# Nanobody design against a Burkholderia DUF882 domain-containing protein

Target sequence: MRRRDFMRLATGGLLAACTDSLFAADLPDFWNQPRSIWIKAQHPITKHWEEVNVVYFADGQIQRPGYDALCHLMRDMRENVSAPMSQTTLDIIYGMQHWFAVHDQRRVVILDSGLRTPSTNQLVGGKDESLHLTAEAADVRFEPFVPVKYMGLLAMHIRAGGVGFYPTRGFVHVDDGKIQTWVD

Starting nanobody (VHH): QVQLQESGGGLVQAGGSLRLSCTVSGRTSSNDALGWFRQAAGKGREFVAAMILSGDWEYHTDSVKGRFTISKDSAKNTMYLQMNSLKPEDTAVYYCAHRAGWNGALLRPSKYNWGQGTQVTVSS

The target site spans a loop and helix around I62, R64 and Y67, the stretch from V81 to T88, and a patch with T134 and the acidic E136 and D176. Numbering is sequential along each chain, without an antibody scheme.

All structures and outcomes here are computed, and none has been checked by experiment. Replacements are made in the nanobody's parent sequence, meaning the best design so far.

## Design 1

Q: W57 rests against target R64 and Y67, G104 grazes target S86 and Q87, and L107 covers target A83, P84 and T134. What does W57D+G104S+L107Y do?

A: The predicted effect is strongly negative, and no reliable complex emerges. Losing the broad tryptophan ring may contribute, but no replacement is isolated.

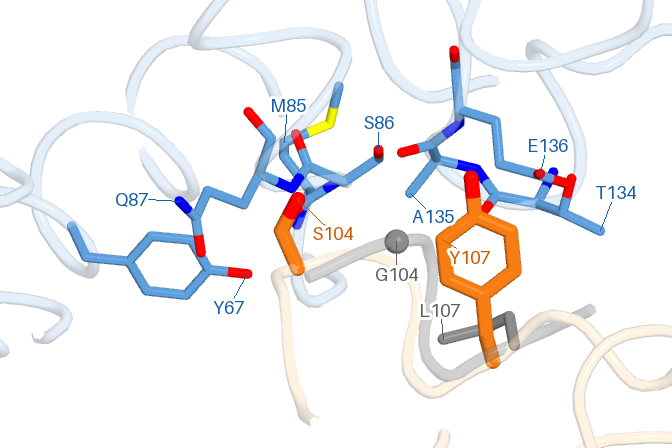
G104S and L107Y overlaid on the parent's pose near target S86, Q87 and T134, with old side chains gray, new ones orange and target residues blue. The close-ups each come from a single predicted structure, whose polar contacts are dashed; some don't hold up in repeat predictions, and the text doesn't count them.

## Design 2

Q: E58 brushes target R64, Y59 lies against target A83 and P84, and N103 hydrogen-bonds to target Q87, backbone to backbone. How does E58Y+Y59S+N103T fare?

A: It is a far poorer predicted binder, with no dependable placement. Serine may be too small to cover the nonpolar patch beneath the tyrosine.

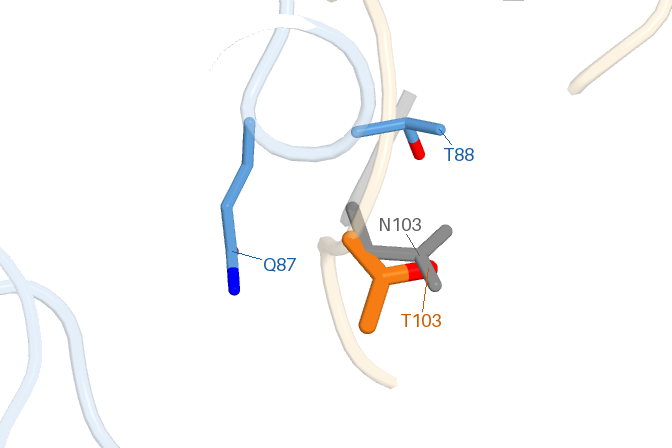
N103T beside target Q87 and T88.

## Design 3

Q: W57 meets target R64 and Y67, while N103 bonds to the backbone of target Q87. What about W57R+N103H?

A: The pair is predicted to be severely damaging. Its contacts are uncertain, though the new arginine might repel target R64.

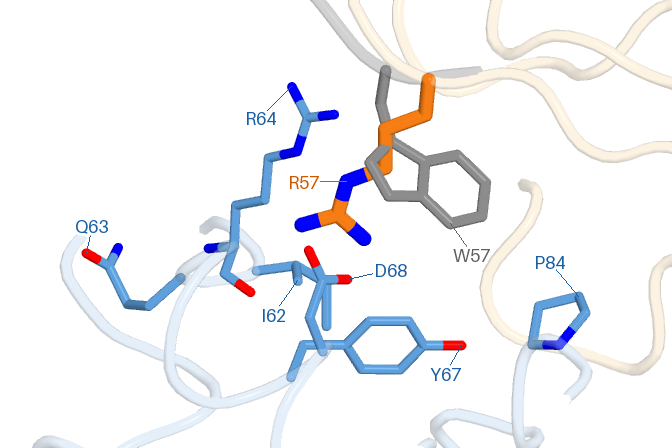
W57R near target R64, Y67 and D68.

## Design 4

Q: G55 has no lasting contact, and A105 touches target E136. What follows from G55Q+A105G?

A: The predicted effect is positive, and this becomes the parent sequence. Q55 reaches target Q61, W102 gains target Q87, and N103 adds a backbone hydrogen bond to target S86. G105 only skims target S86 and D176. Glutamine's reach, glycine's flexibility or both could be responsible.

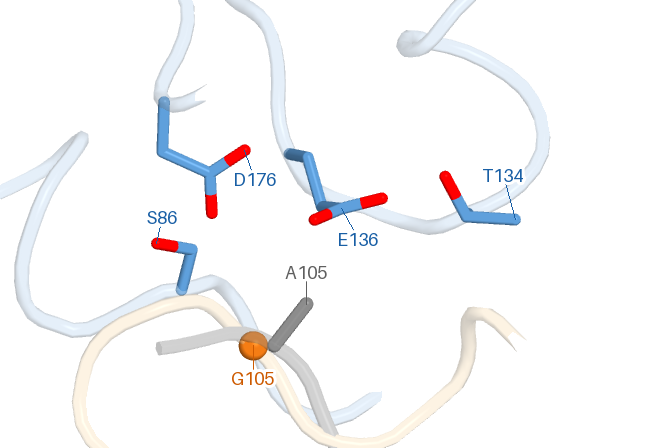
A105G near target S86, E136 and D176.

## Design 5

Q: W57 leans on target R64 and Y67. R108 touches target T134 and forms salt bridges with target E136 and D176. How does W57Q+R108Y compare?

A: Predicted binding is much poorer, without a settled arrangement. Removing both a large ring and a charge suited to the acidic patch is the likely cause.

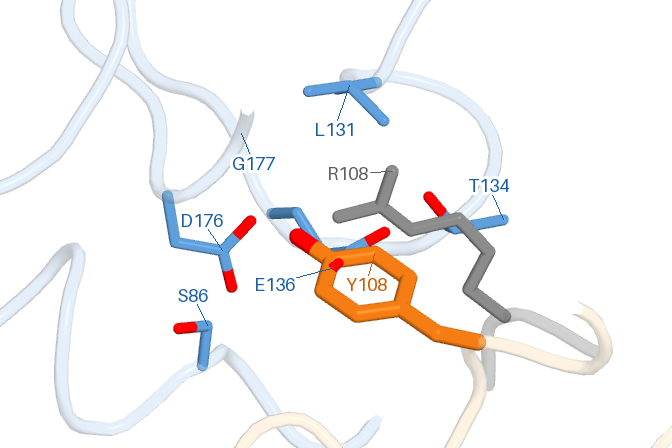
R108Y overlaid on the parent's pose near target T134, E136 and D176.

## Design 6

Q: W102 contacts target I62 and Q87, while G104 grazes target S86, T88, E136 and D176. What does W102Y+G104L do?

A: Its predicted effect is strongly negative. No trustworthy complex results, so contacts cannot explain the loss or assign it to either replacement.

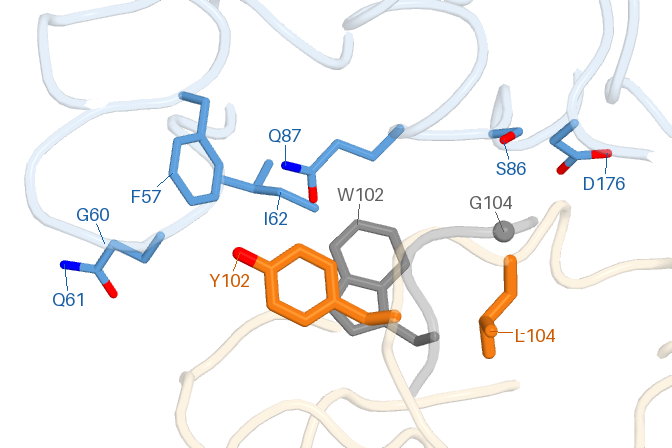
W102Y and G104L near target I62, Q87 and D176.

## Design 7

Q: G104 lightly meets target S86, T88, E136 and D176, and L107 sits on target A83, P84 and T134. What happens with G104I+L107Q?

A: This is predicted to be highly damaging and leaves the placement unresolved. Polar glutamine may suit leucine's largely nonpolar seat poorly.

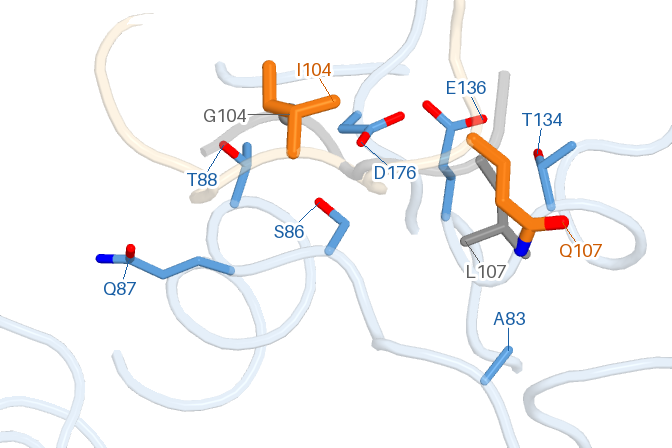
G104I and L107Q near target A83, T88 and T134.

## Design 8

Q: W102 touches target I62 and Q87, and L107 covers target A83, P84 and T134. How does W102Y+L107V fare?

A: It is a much poorer predicted binder, lacking a reliable pose. Shorter, branched valine might not fill leucine's space, although its effect is not isolated.

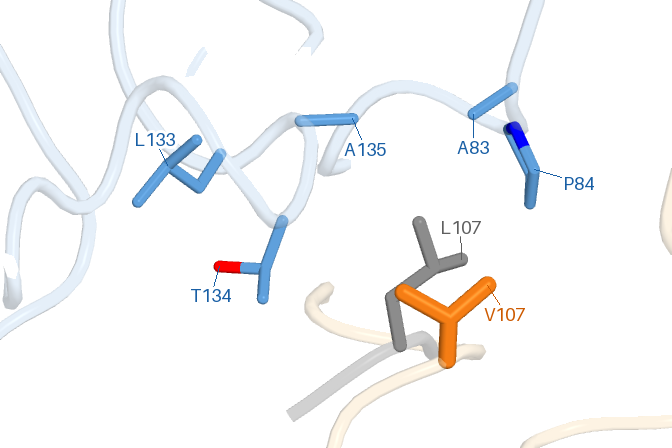
L107V beside target A83, P84 and T134.

## Design 9

Q: A33 and K111 lack stable contacts, while N103 makes backbone hydrogen bonds with target S86, Q87 and T88. What comes of A33V+N103K+K111R?

A: The set is predicted to be tolerated, with about no change, so the parent sequence stays. K103 keeps the backbone bonds and forms a salt bridge with target D91, but approaches the positive target R35. R111 pairs with target E136 and D176, V33 stays unengaged, and W57 loses target R64. Gains and losses may cancel.

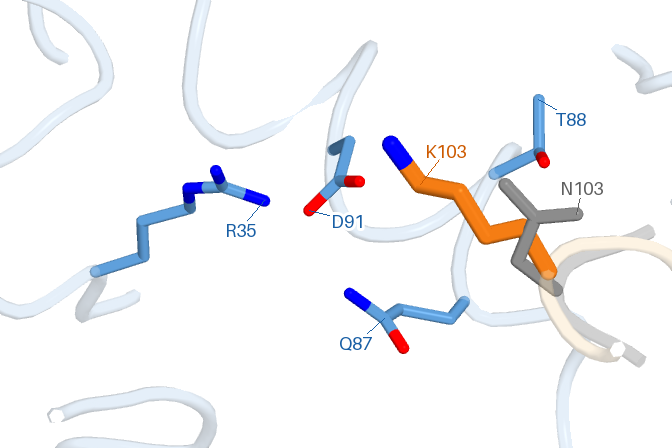
N103K near target R35, Q87 and D91.

## Design 10

Q: Y59 covers target A83 and P84, and G105 skims target S86 and D176. What does Y59A+G105Y do?

A: The predicted effect is sharply negative, with no clear pose. Lost aromatic contact at 59 or crowding at 105 could explain it.

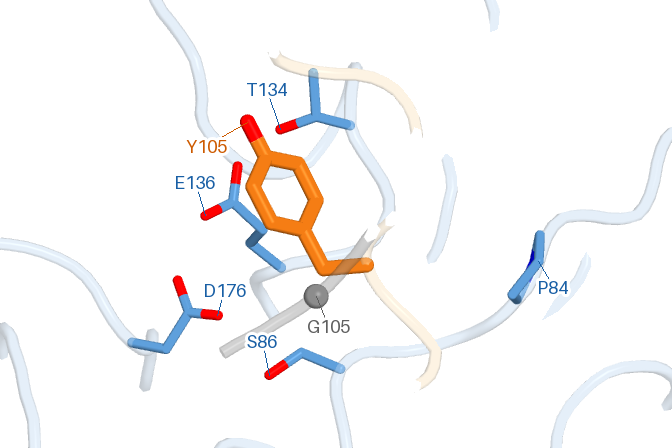
G105Y near target S86, E136 and D176.

## Design 11

Q: N103 makes backbone bonds along target S86 to T88, and G104 brushes target S86, T88, E136 and D176. What about N103K+G104L?

A: This is a far better predicted binder and becomes the parent sequence. L104 settles against target T88 and D176, while K103 preserves the backbone bonds. S54 and Q55 gain hydrogen bonds to target Q61 and G60 respectively, and W102 reaches target F57, though W57 loses target R64. Leucine plausibly fills spare space, but Design 6 suggests that its value depends on its neighbours.

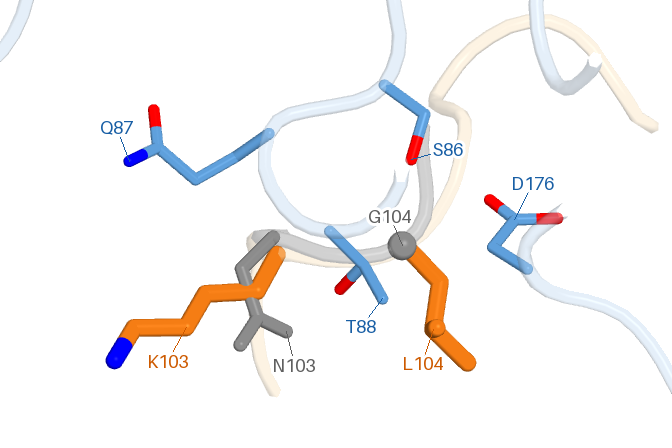
N103K and G104L near target Q87, T88 and D176.

## Design 12

Q: W57 now lies against target I62, Y67 and P84, and L104 against target T88 and D176. How does W57V+L104N compare?

A: It is predicted to be very damaging. V57 merely grazes target R64, N104 keeps only target D176, and the hydrogen bonds to target G60 and Q61 disappear. Reduced nonpolar coverage is a likely reason.

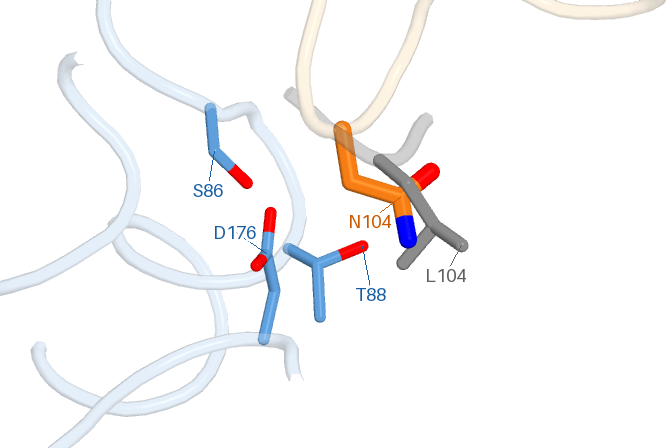
L104N beside target T88 and D176.

## Design 13

Q: Q55 hydrogen-bonds to the backbone of target G60 and I62, E58 forms a salt bridge with target R64, and K103 bonds along target S86 to T88. What follows from Q55G+E58T+K103R?

A: A large negative effect is predicted, and the pose is uncertain. Glycine cannot supply glutamine's side-chain bonds, which may be part of the cause.

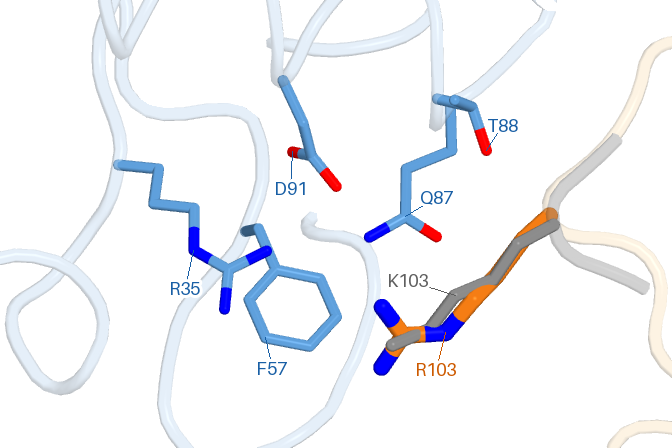
K103R near target R35, Q87 and D91.

## Design 14

Q: S29 has no regular partner, S54 makes a backbone hydrogen bond with target Q61, and E58 pairs with target R64. What does S29F+S54G+E58T do?

A: The result is a far poorer predicted binder. F29 finds no partner, the hydrogen bond and salt bridge vanish, and W102 loses target F57. Glycine may loosen CDR2, but the replacements cannot be judged separately.

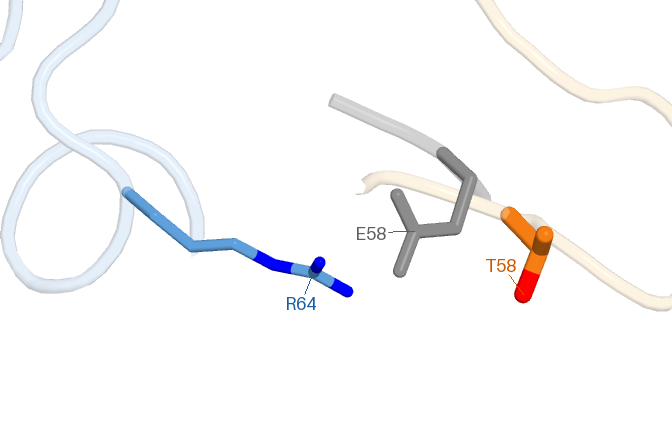
E58T beside target R64.

## Design 15

Q: E58 pairs with target R64, W102 contacts target F57, I62 and Q87, and K111 has no lasting contact. How does E58T+W102Y+K111R fare?

A: It is predicted to be advantageous and is carried forward. R111 forms salt bridges with target E136 and D176, and Y59 gains target Y67. T58 only brushes target R64, Y102 keeps just target I62, and the hydrogen bonds to target G60 and Q61 go. Arginine's broad charged group may outweigh these losses, although the same bridges bring no net gain in Design 9.

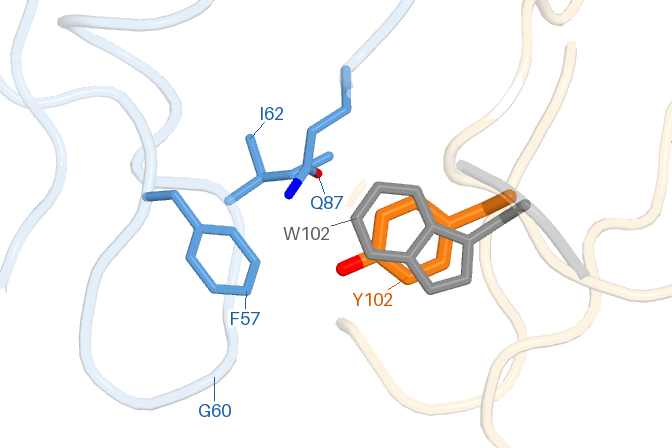
W102Y near target F57, I62 and Q87.

## What the predictions favor

Design 15 is the best overall, a far better predicted binder than the start, with a confidently modelled interface. It carries G55Q+E58T+W102Y+N103K+G104L+A105G+K111R.

Final sequence: QVQLQESGGGLVQAGGSLRLSCTVSGRTSSNDALGWFRQAAGKGREFVAAMILSQDWTYHTDSVKGRFTISKDSAKNTMYLQMNSLKPEDTAVYYCAHRAGYKLGLLRPSRYNWGQGTQVTVSS

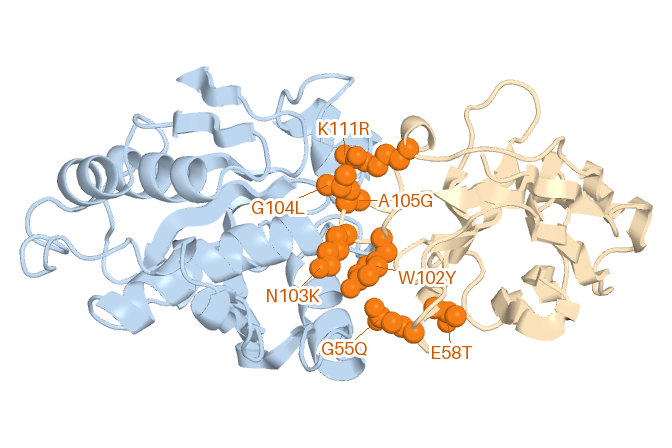
The final complex, with the target pale blue, the nanobody pale orange and side chains that differ from the start as orange spheres.

The predictions favor aromatic W57 and Y59 in CDR2, covering target I62, Y67, A83 and P84, with Q55 hydrogen-bonding to the target backbone nearby. In CDR3, they favor an aromatic residue at 102, backbone bonds from 103 to target S86 through T88, leucine at 104 alongside K103, and glycine at 105. L106 and L107 supply nonpolar contact around target P84, while R108 and R111 match the acidic patch.

They disfavor designs that give up the rings at 57 or 59, replace L107, put bulk at 105, remove the charge at 108 or introduce glycine at 54 or 55. Every design combines replacements, so these preferences remain inferences, and the same replacement can fare differently in different company.